# Mutational analysis of a minibinder against a DUF3168 domain-containing protein

The target was a DUF3168 domain-containing protein, possibly a single domain of it. Its binding site comprised strands bearing aromatic, aliphatic and basic side chains, bordered by helices and loops, one of them rich in proline.

Target sequence: MAVGLQKLVRRALLSRLKADAALTALVPAASINPPGAPAWPFIVLRAPVTQRLKAACVNGGQGSWDVHAFAGPRLSGGAVVETAEDHAGSIGAAIETALADNWLALPAGSRARIRLSDIRLLTDGDPDHYHWFCQCNWRVLSA

Starting minibinder, 63 residues in three helices: RKPSMFSAYFYFLLARLEDGDVDPEDILEIIPKIMREMPPEDREEFRARAEEILEEYEEERRR

Predicted complex (target, then binder):
């Protein structure tokens, strides 16, 4: 019944992203880890590669979350104002800024040290759909 | 060929399952809504692959 640190960190990361004004101007808070069929653009957090359906137990108080943002072209007044590539890049920059404070508050006065790595902007040759990715590495320190 | 769109939705479905916020049965209600957002010719392939993801998730959960 205990909620592991991996899940607490995920909740804290999502809360920080949903609270960031610059990011939510680009990706509405409802499209950050959306509960139902997502509208584009949207952001999801995924567990690291090891076991997709077996959430990693916290191992010595450290781990990671993969951050994914997906975007098509950006429209303003019915006109394309950014390509999907530039749109996804703008969202990624906003994520980097939202997570620039390396300390992530957790319940009960705890906090995690976070660090972004492996930042990539990806496509599979579809110019209308781009994928921004990074790892968010975390380590829990004593309160 | 649309691997980026499919990949985005598969990442979404997996994220929902990993979070535990949505039962696999509730995912069955989401899949048709996603299918309506894609070209008709892609819908059956998406549905089949999404159902495979759900089946793999349920097998792992039964462990």
């Amino acid at each position: 019944m205990a909620v592991g640190l991996q899940k607490l960190v995920r909740r804290a990361l999502l809360s920080r992203l949903k609270a960031d004004a610059a990011l939510t101007a680009l990706v509405p808070a409802a499209s950050i880890n959306p509960p139902g069929a997502p509208a584009w653009p949207f952001i999801v957090l995924r567990a690291p590669v090891t076991q997709r359906l077996k959430a990693a137990c916290v191992n010595g108080g450290q781990g990671s979350w993969d951050v994914h943002a997906f975007a098509g072209p950006r429209l303003s007044g019915g006109a394309v104002v950014e390509t999907a590539e530039d749109h996804a890049g703008s969202i990624g920059a906003a994520i980097e800024t939202a997570l620039a404070d390396n300390w992530l508050a957790l319940p009960a006065g705890s906090r995690a040290r976070i660090r972004l790595s492996d930042i990539r902007l990806l496509t599979d040759g579809d110019p209308d759909h781009y994928h921004w990715f990074c790892q968010c590495n975390w380590r829990v320190l004593s309160a | 060929r649309k691997p980026s769109m499919f990949s985005a939705y598969f990442y979404f479905l997996l994220a929902r399952l990993e979070d535990g916020d949505v039962d696999p049965e509730d995912i069955l209600e989401i899949i048709p809504k996603i299918m309506r957002e894609m070209p008709p010719e892609d819908r059956e392939e998406f549905r089949a692959r999404a159902e495979e993801i759900l089946e793999e998730y349920e097998e792992e959960r039964r462990r």

Structures and changes in binding were all computed predictions, with nothing measured in the laboratory. Each design added mutations to the best design so far, and only improvements were carried forward.

## Design 1

The Leu14Ala/Glu18Lys/Tyr57Leu variant, modelled with the target, was seemingly a much weaker binder and could not be placed reliably. Binder Leu14 had rested against target Arg46, with which Glu18 formed a salt bridge, while Tyr57 had made no consistent contact. Lysine near target Arg46 and Arg52 plausibly replaced attraction with repulsion, although its effect was not isolated.

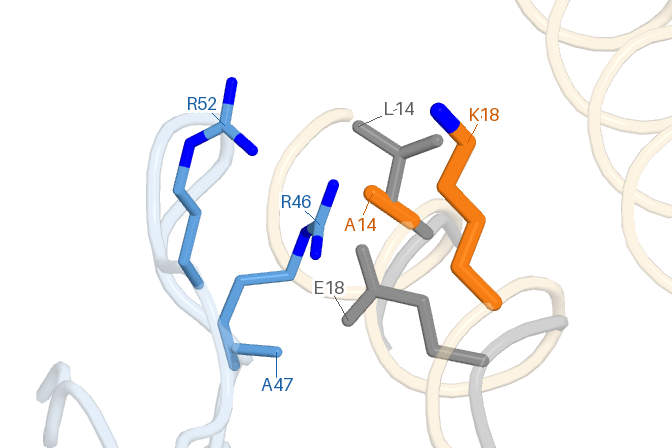
Glu18Lys and Leu14Ala near target Arg46, Ala47 and Arg52, with old side chains gray, new ones orange and target residues blue. Only one of the repeated predictions is pictured each time, with dashes for its possible hydrogen bonds; the text counts only contacts that most of the models share.

## Design 2

For Tyr11Trp/Ala15Met, the prediction suggested a probable loss in affinity. Tryptophan kept the tyrosine's contacts with target Arg46, His68 and Phe70 but lost His131. Methionine reached target Asn33 as well as Val44, while binder Phe12 lost target Phe42 and Val44. The added bulk may have disturbed the seating of helix 1.

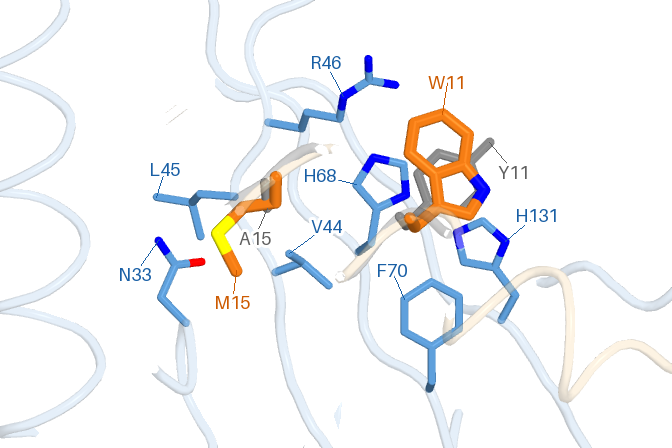
Tyr11Trp and Ala15Met near target Asn33, Val44, His68, Phe70 and His131.

## Design 3

With Asp19Gln/Asp21Trp/Glu56Ile, the predicted outcome was reduced affinity. Glutamine exchanged a salt bridge to target Arg10 for a hydrogen bond, and the loop tryptophan lay against target Arg10 and Asn33. Binder Ile56 stayed outside the interface. The new contacts perhaps failed to offset lost packing of binder Phe12 and Ala15 against target Phe42 and Val44, respectively.

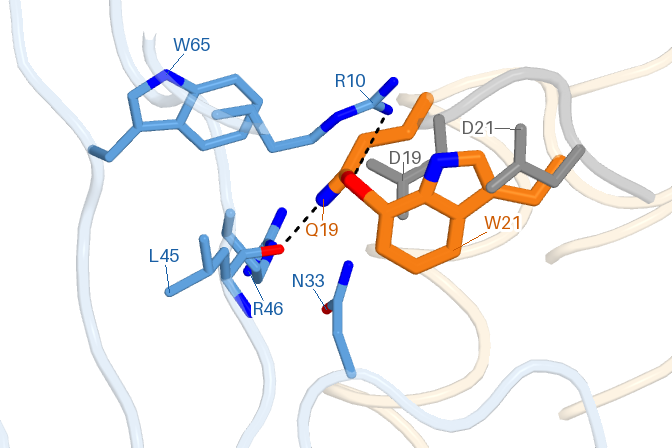
Asp19Gln and Asp21Trp near target Arg10, Asn33 and Trp65.

## Design 4

In the Glu18Asp/Lys33Gln variant, predicted recognition of the target improved, and both mutations were retained. Aspartate preserved the salt bridge to target Arg46 and the hydrogen bond to the Ala47 backbone, giving up contact with Arg52. Binder position 33 only grazed target Ala37 throughout. The shorter acid may fit better, but the contacts did not explain the gain.

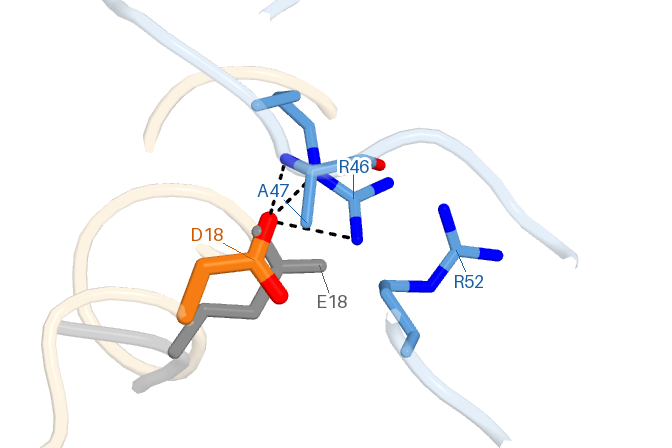
Glu18Asp beside target Arg46, Ala47 and Arg52.

## Design 5

The modelled Arg1Ser/Ser4Ala/Ile34Ser variant appeared to bind more weakly than design 4. Binder Ser1 gained hydrogen bonds to target Asp126 and His129, and position 4 shifted from the former to the latter. In helix 2, however, Ser34 lost target Ala37 and Pro38, and Ile30 also left that loop, possibly outweighing the new bonds.

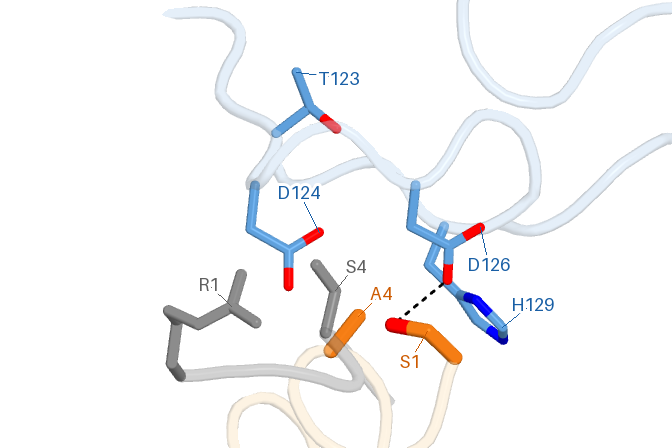
Ser4Ala and Arg1Ser near target Asp124, Asp126 and His129.

## Design 6

The prediction for Arg1Ser/Asp19Ala/Glu37Arg pointed to a gain in affinity, and all three were carried forward. Whereas binder Glu37 had made no lasting contact, arginine hydrogen-bonded to the backbone of target Ala37 and Pro38. Its long side chain suits donation to exposed carbonyls, a plausible source of the gain. Binder Ala19 gave up the salt bridge to target Arg10, and Ser1 remained unengaged.

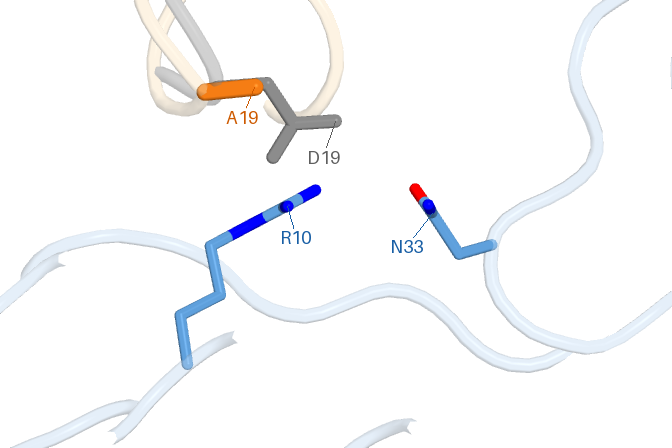
Asp19Ala beside target Arg10 and Asn33.

## Design 7

For Tyr11Leu/Phe12Met/Tyr57Phe, the predicted outcome was a large loss of affinity relative to design 6. Leucine missed target His131, methionine lost target Pro34, Gly36 and Ala37, and binder position 57 shed only marginal contacts. The two aromatic rings of helix 1 probably covered this surface better than their replacements could.

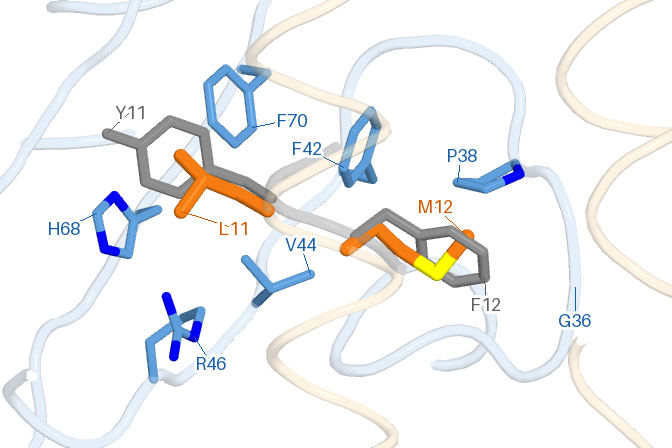
Phe12Met and Tyr11Leu near target Pro38, Phe42, Val44 and Phe70.

## Design 8

In the Met5Ile/Ala8Gly/Ile34Ser variant, computed recognition was far poorer than in the best design so far. Binder Ile5 still met target His129, but Gly8 scarcely reached target Trp40, Phe42 and Phe70, and Ser34 only brushed target Ala37. Nonpolar packing thus thinned on two helices, although the loss could not be assigned to one mutation.

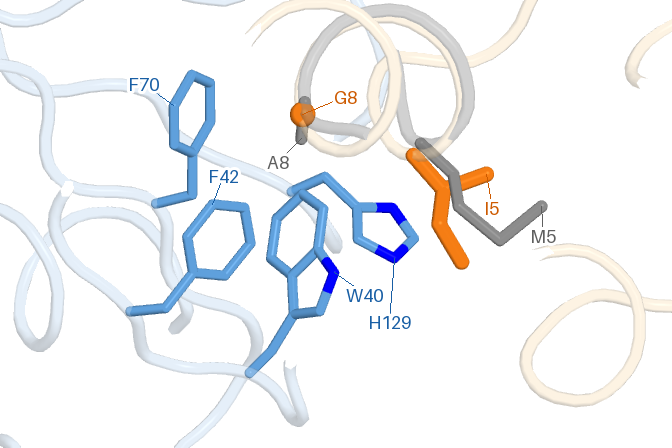
Ala8Gly and Met5Ile near target Trp40, Phe42, Phe70 and His129.

## Design 9

The Ala19Gly/Ile34Thr/Arg37His variant, modelled in complex, seemed a weaker binder. Histidine lacked arginine's hydrogen bonds to the target backbone, threonine made only slight contact with target Ala37, and binder position 19 remained peripheral. A looser hold of helix 2 on the proline-rich loop was a likely explanation.

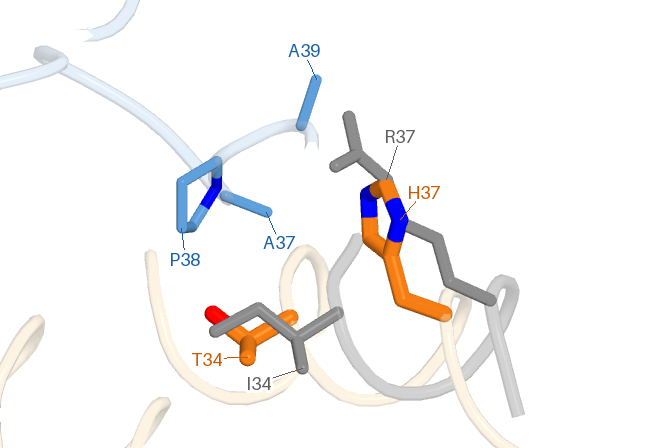
Arg37His and Ile34Thr beside target Ala37, Pro38 and Ala39.

## Design 10

For Tyr9Met/Gly20Arg/Asp21Asn, the prediction indicated a severe loss in affinity, with no dependable binding orientation. Binder Tyr9 had packed against target Pro38 and Trp40 and hydrogen-bonded to the latter, a combination methionine would struggle to reproduce. The loop mutations also made the binder more positive near target Lys7, possibly causing repulsion.

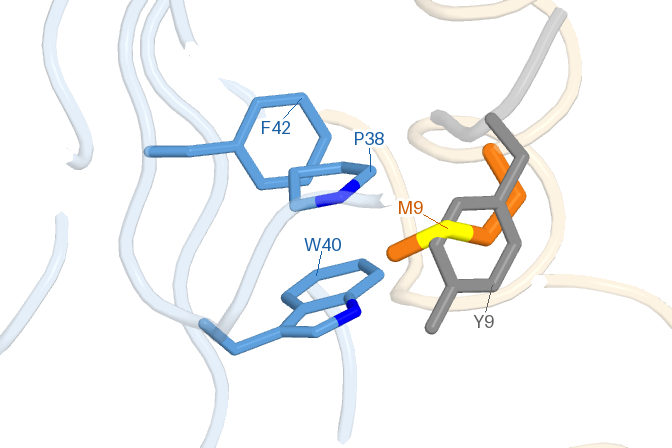
Tyr9Met, superimposed on the earlier design's pose, near target Pro38, Trp40 and Phe42.

## Design 11

With Ala8Val/Tyr9Lys/Tyr11Ala, the predicted outcome was much lower affinity, and the complex was poorly defined. The original residues had together covered target Trp40, Phe42, Phe70 and their neighbours. Removing both tyrosines while introducing a charge and a branched side chain presumably spoiled the match to this aromatic surface.

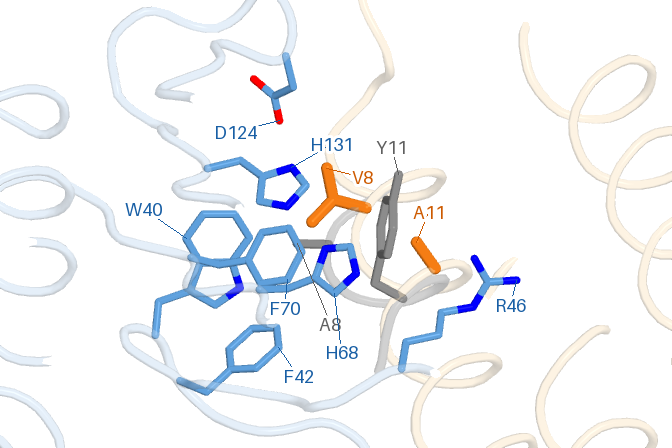
Ala8Val and Tyr11Ala with target Trp40, Phe42, Phe70 and His131.

## Design 12

In the Ala8Gly/Ala15Ser variant, predicted recognition roughly equalled that of design 6, which was kept. Serine maintained alanine's contact with target Val44, while glycine largely gave up target Trp40, Phe42 and Phe70. This tolerance suggested that Ala8Gly alone did not account for the loss in design 8.

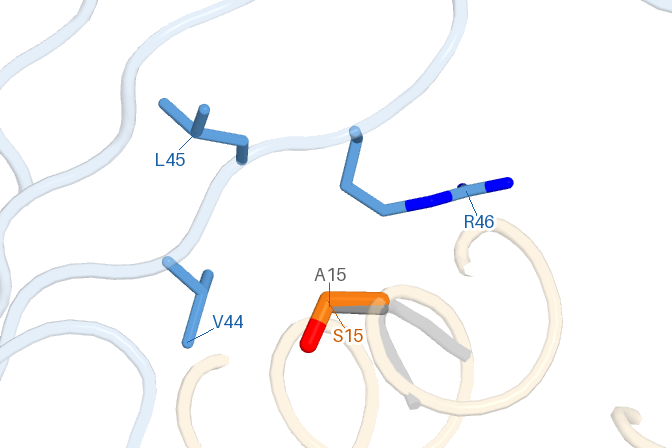
Ala15Ser beside target Val44, Leu45 and Arg46.

## Design 13

The modelled Ala8Pro/Ala15Leu/Asp18Glu variant was seemingly a far weaker binder, lacking a trustworthy placement. Proline may have strained helix 1 opposite target Phe42, and leucine may have crowded target Val44, where alanine had fitted. The third mutation restored the longer acid that had originally paired with target Arg46.

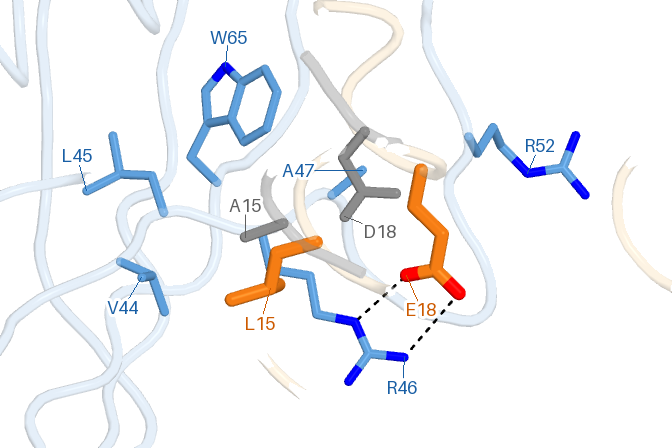
Ala15Leu and Asp18Glu with target Val44, Arg46, Ala47 and Arg52.

## Design 14

The prediction for Ala8Pro/Tyr11Met implied a probable loss in affinity. Proline retained alanine's aromatic partners, so it did not necessarily prevent docking. Methionine lost target His131, and binder Ser4 no longer lay against target Asp126 and His129, perhaps reflecting distortion early in the helix.

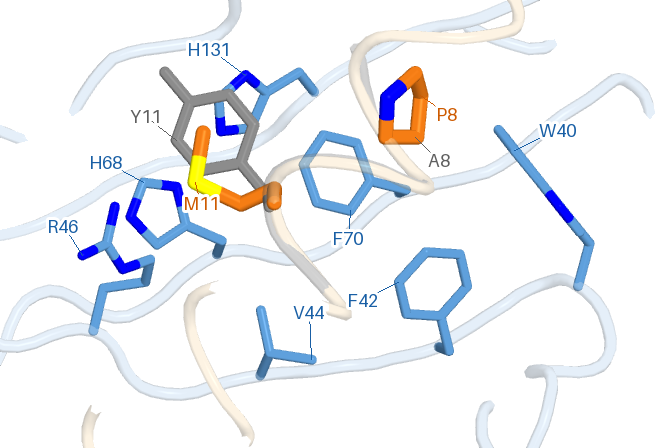
Tyr11Met and Ala8Pro near target Trp40, Phe42, Phe70 and His131.

## Design 15

For Tyr9Leu/Tyr11Leu, the predicted outcome was a large drop in affinity. Binder Leu9 kept target Pro38 but lost both packing and hydrogen bonding with Trp40. Binder Leu11 kept target His68 and Phe70 but lost Arg46 and His131. Hydrophobicity alone apparently could not replace the reach, flat rings and hydroxyl groups of the tyrosine pair.

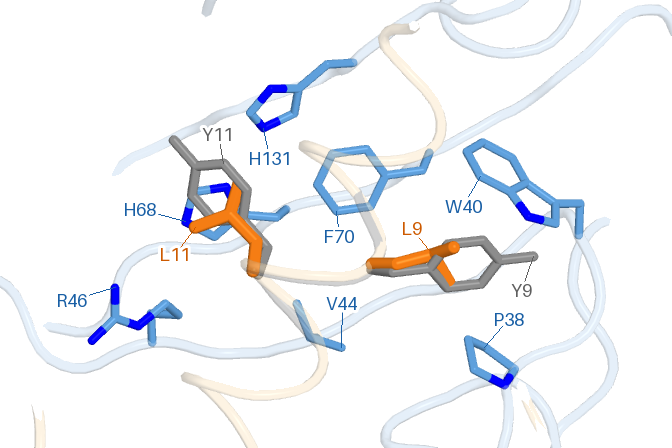
Tyr11Leu and Tyr9Leu near target Pro38, Trp40, Arg46 and His131.

## Design 16

In the Arg16Lys/Val22Asp/Glu60Met variant, predicted recognition improved over the best design so far, and the mutations were retained. Lysine hydrogen-bonded to the backbone of target Pro35, which arginine had only skimmed. Binder Met60 lightly touched target Arg52 and Leu53, and position 22 stayed off the interface. The new bond may have helped, but was not tested separately.

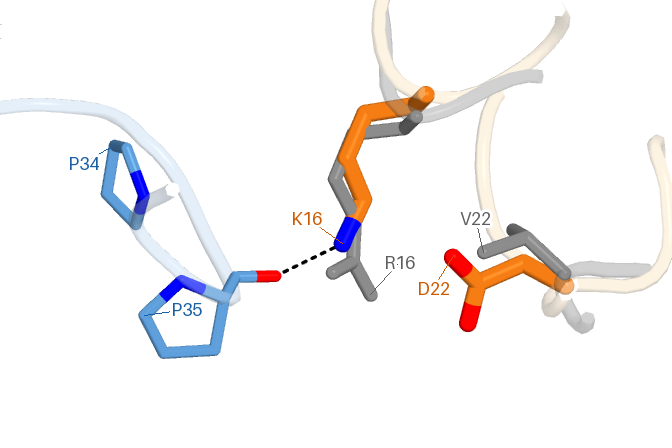
Arg16Lys and Val22Asp with target Pro34 and Pro35.

## The final design and the target's preferences

Design 16 was the best overall, carrying Arg1Ser, Arg16Lys, Glu18Asp, Asp19Ala, Val22Asp, Lys33Gln, Glu37Arg and Glu60Met. Its interface was modelled with confidence, and its predicted binding far exceeded that of the starting minibinder.

Final sequence: SKPSMFSAYFYFLLAKLDAGDDDPEDILEIIPQIMRRMPPEDREEFRARAEEILEEYEEMRRR

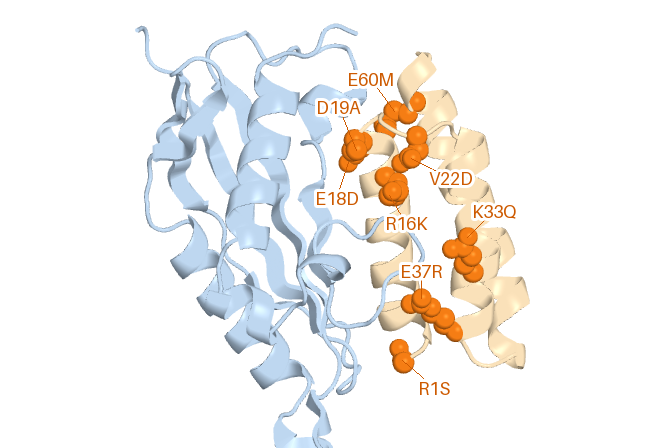
The final complex, with the target pale blue, the binder pale orange and side chains differing from the start as orange spheres.

Because mutations came in groups, preferences at single positions remained inferences. The predictions favored an aromatic core on binder helix 1: Tyr9 against target Pro38 and Trp40, Tyr11 across target Arg46, His68, Phe70 and His131, and Phe12 bridging the target's strands and proline-rich loop. Around this core they favored small residues at positions 8 and 15, and an acid, seemingly aspartate, at 18 facing target Arg46. Along the proline-rich loop, they favored nonpolar packing from binder Ile30 and Ile34, with Lys16 and Arg37 donating hydrogen bonds to its backbone. They disfavored designs that replaced the core aromatics, enlarged position 15, made position 34 small and polar, or placed a positive charge at position 18.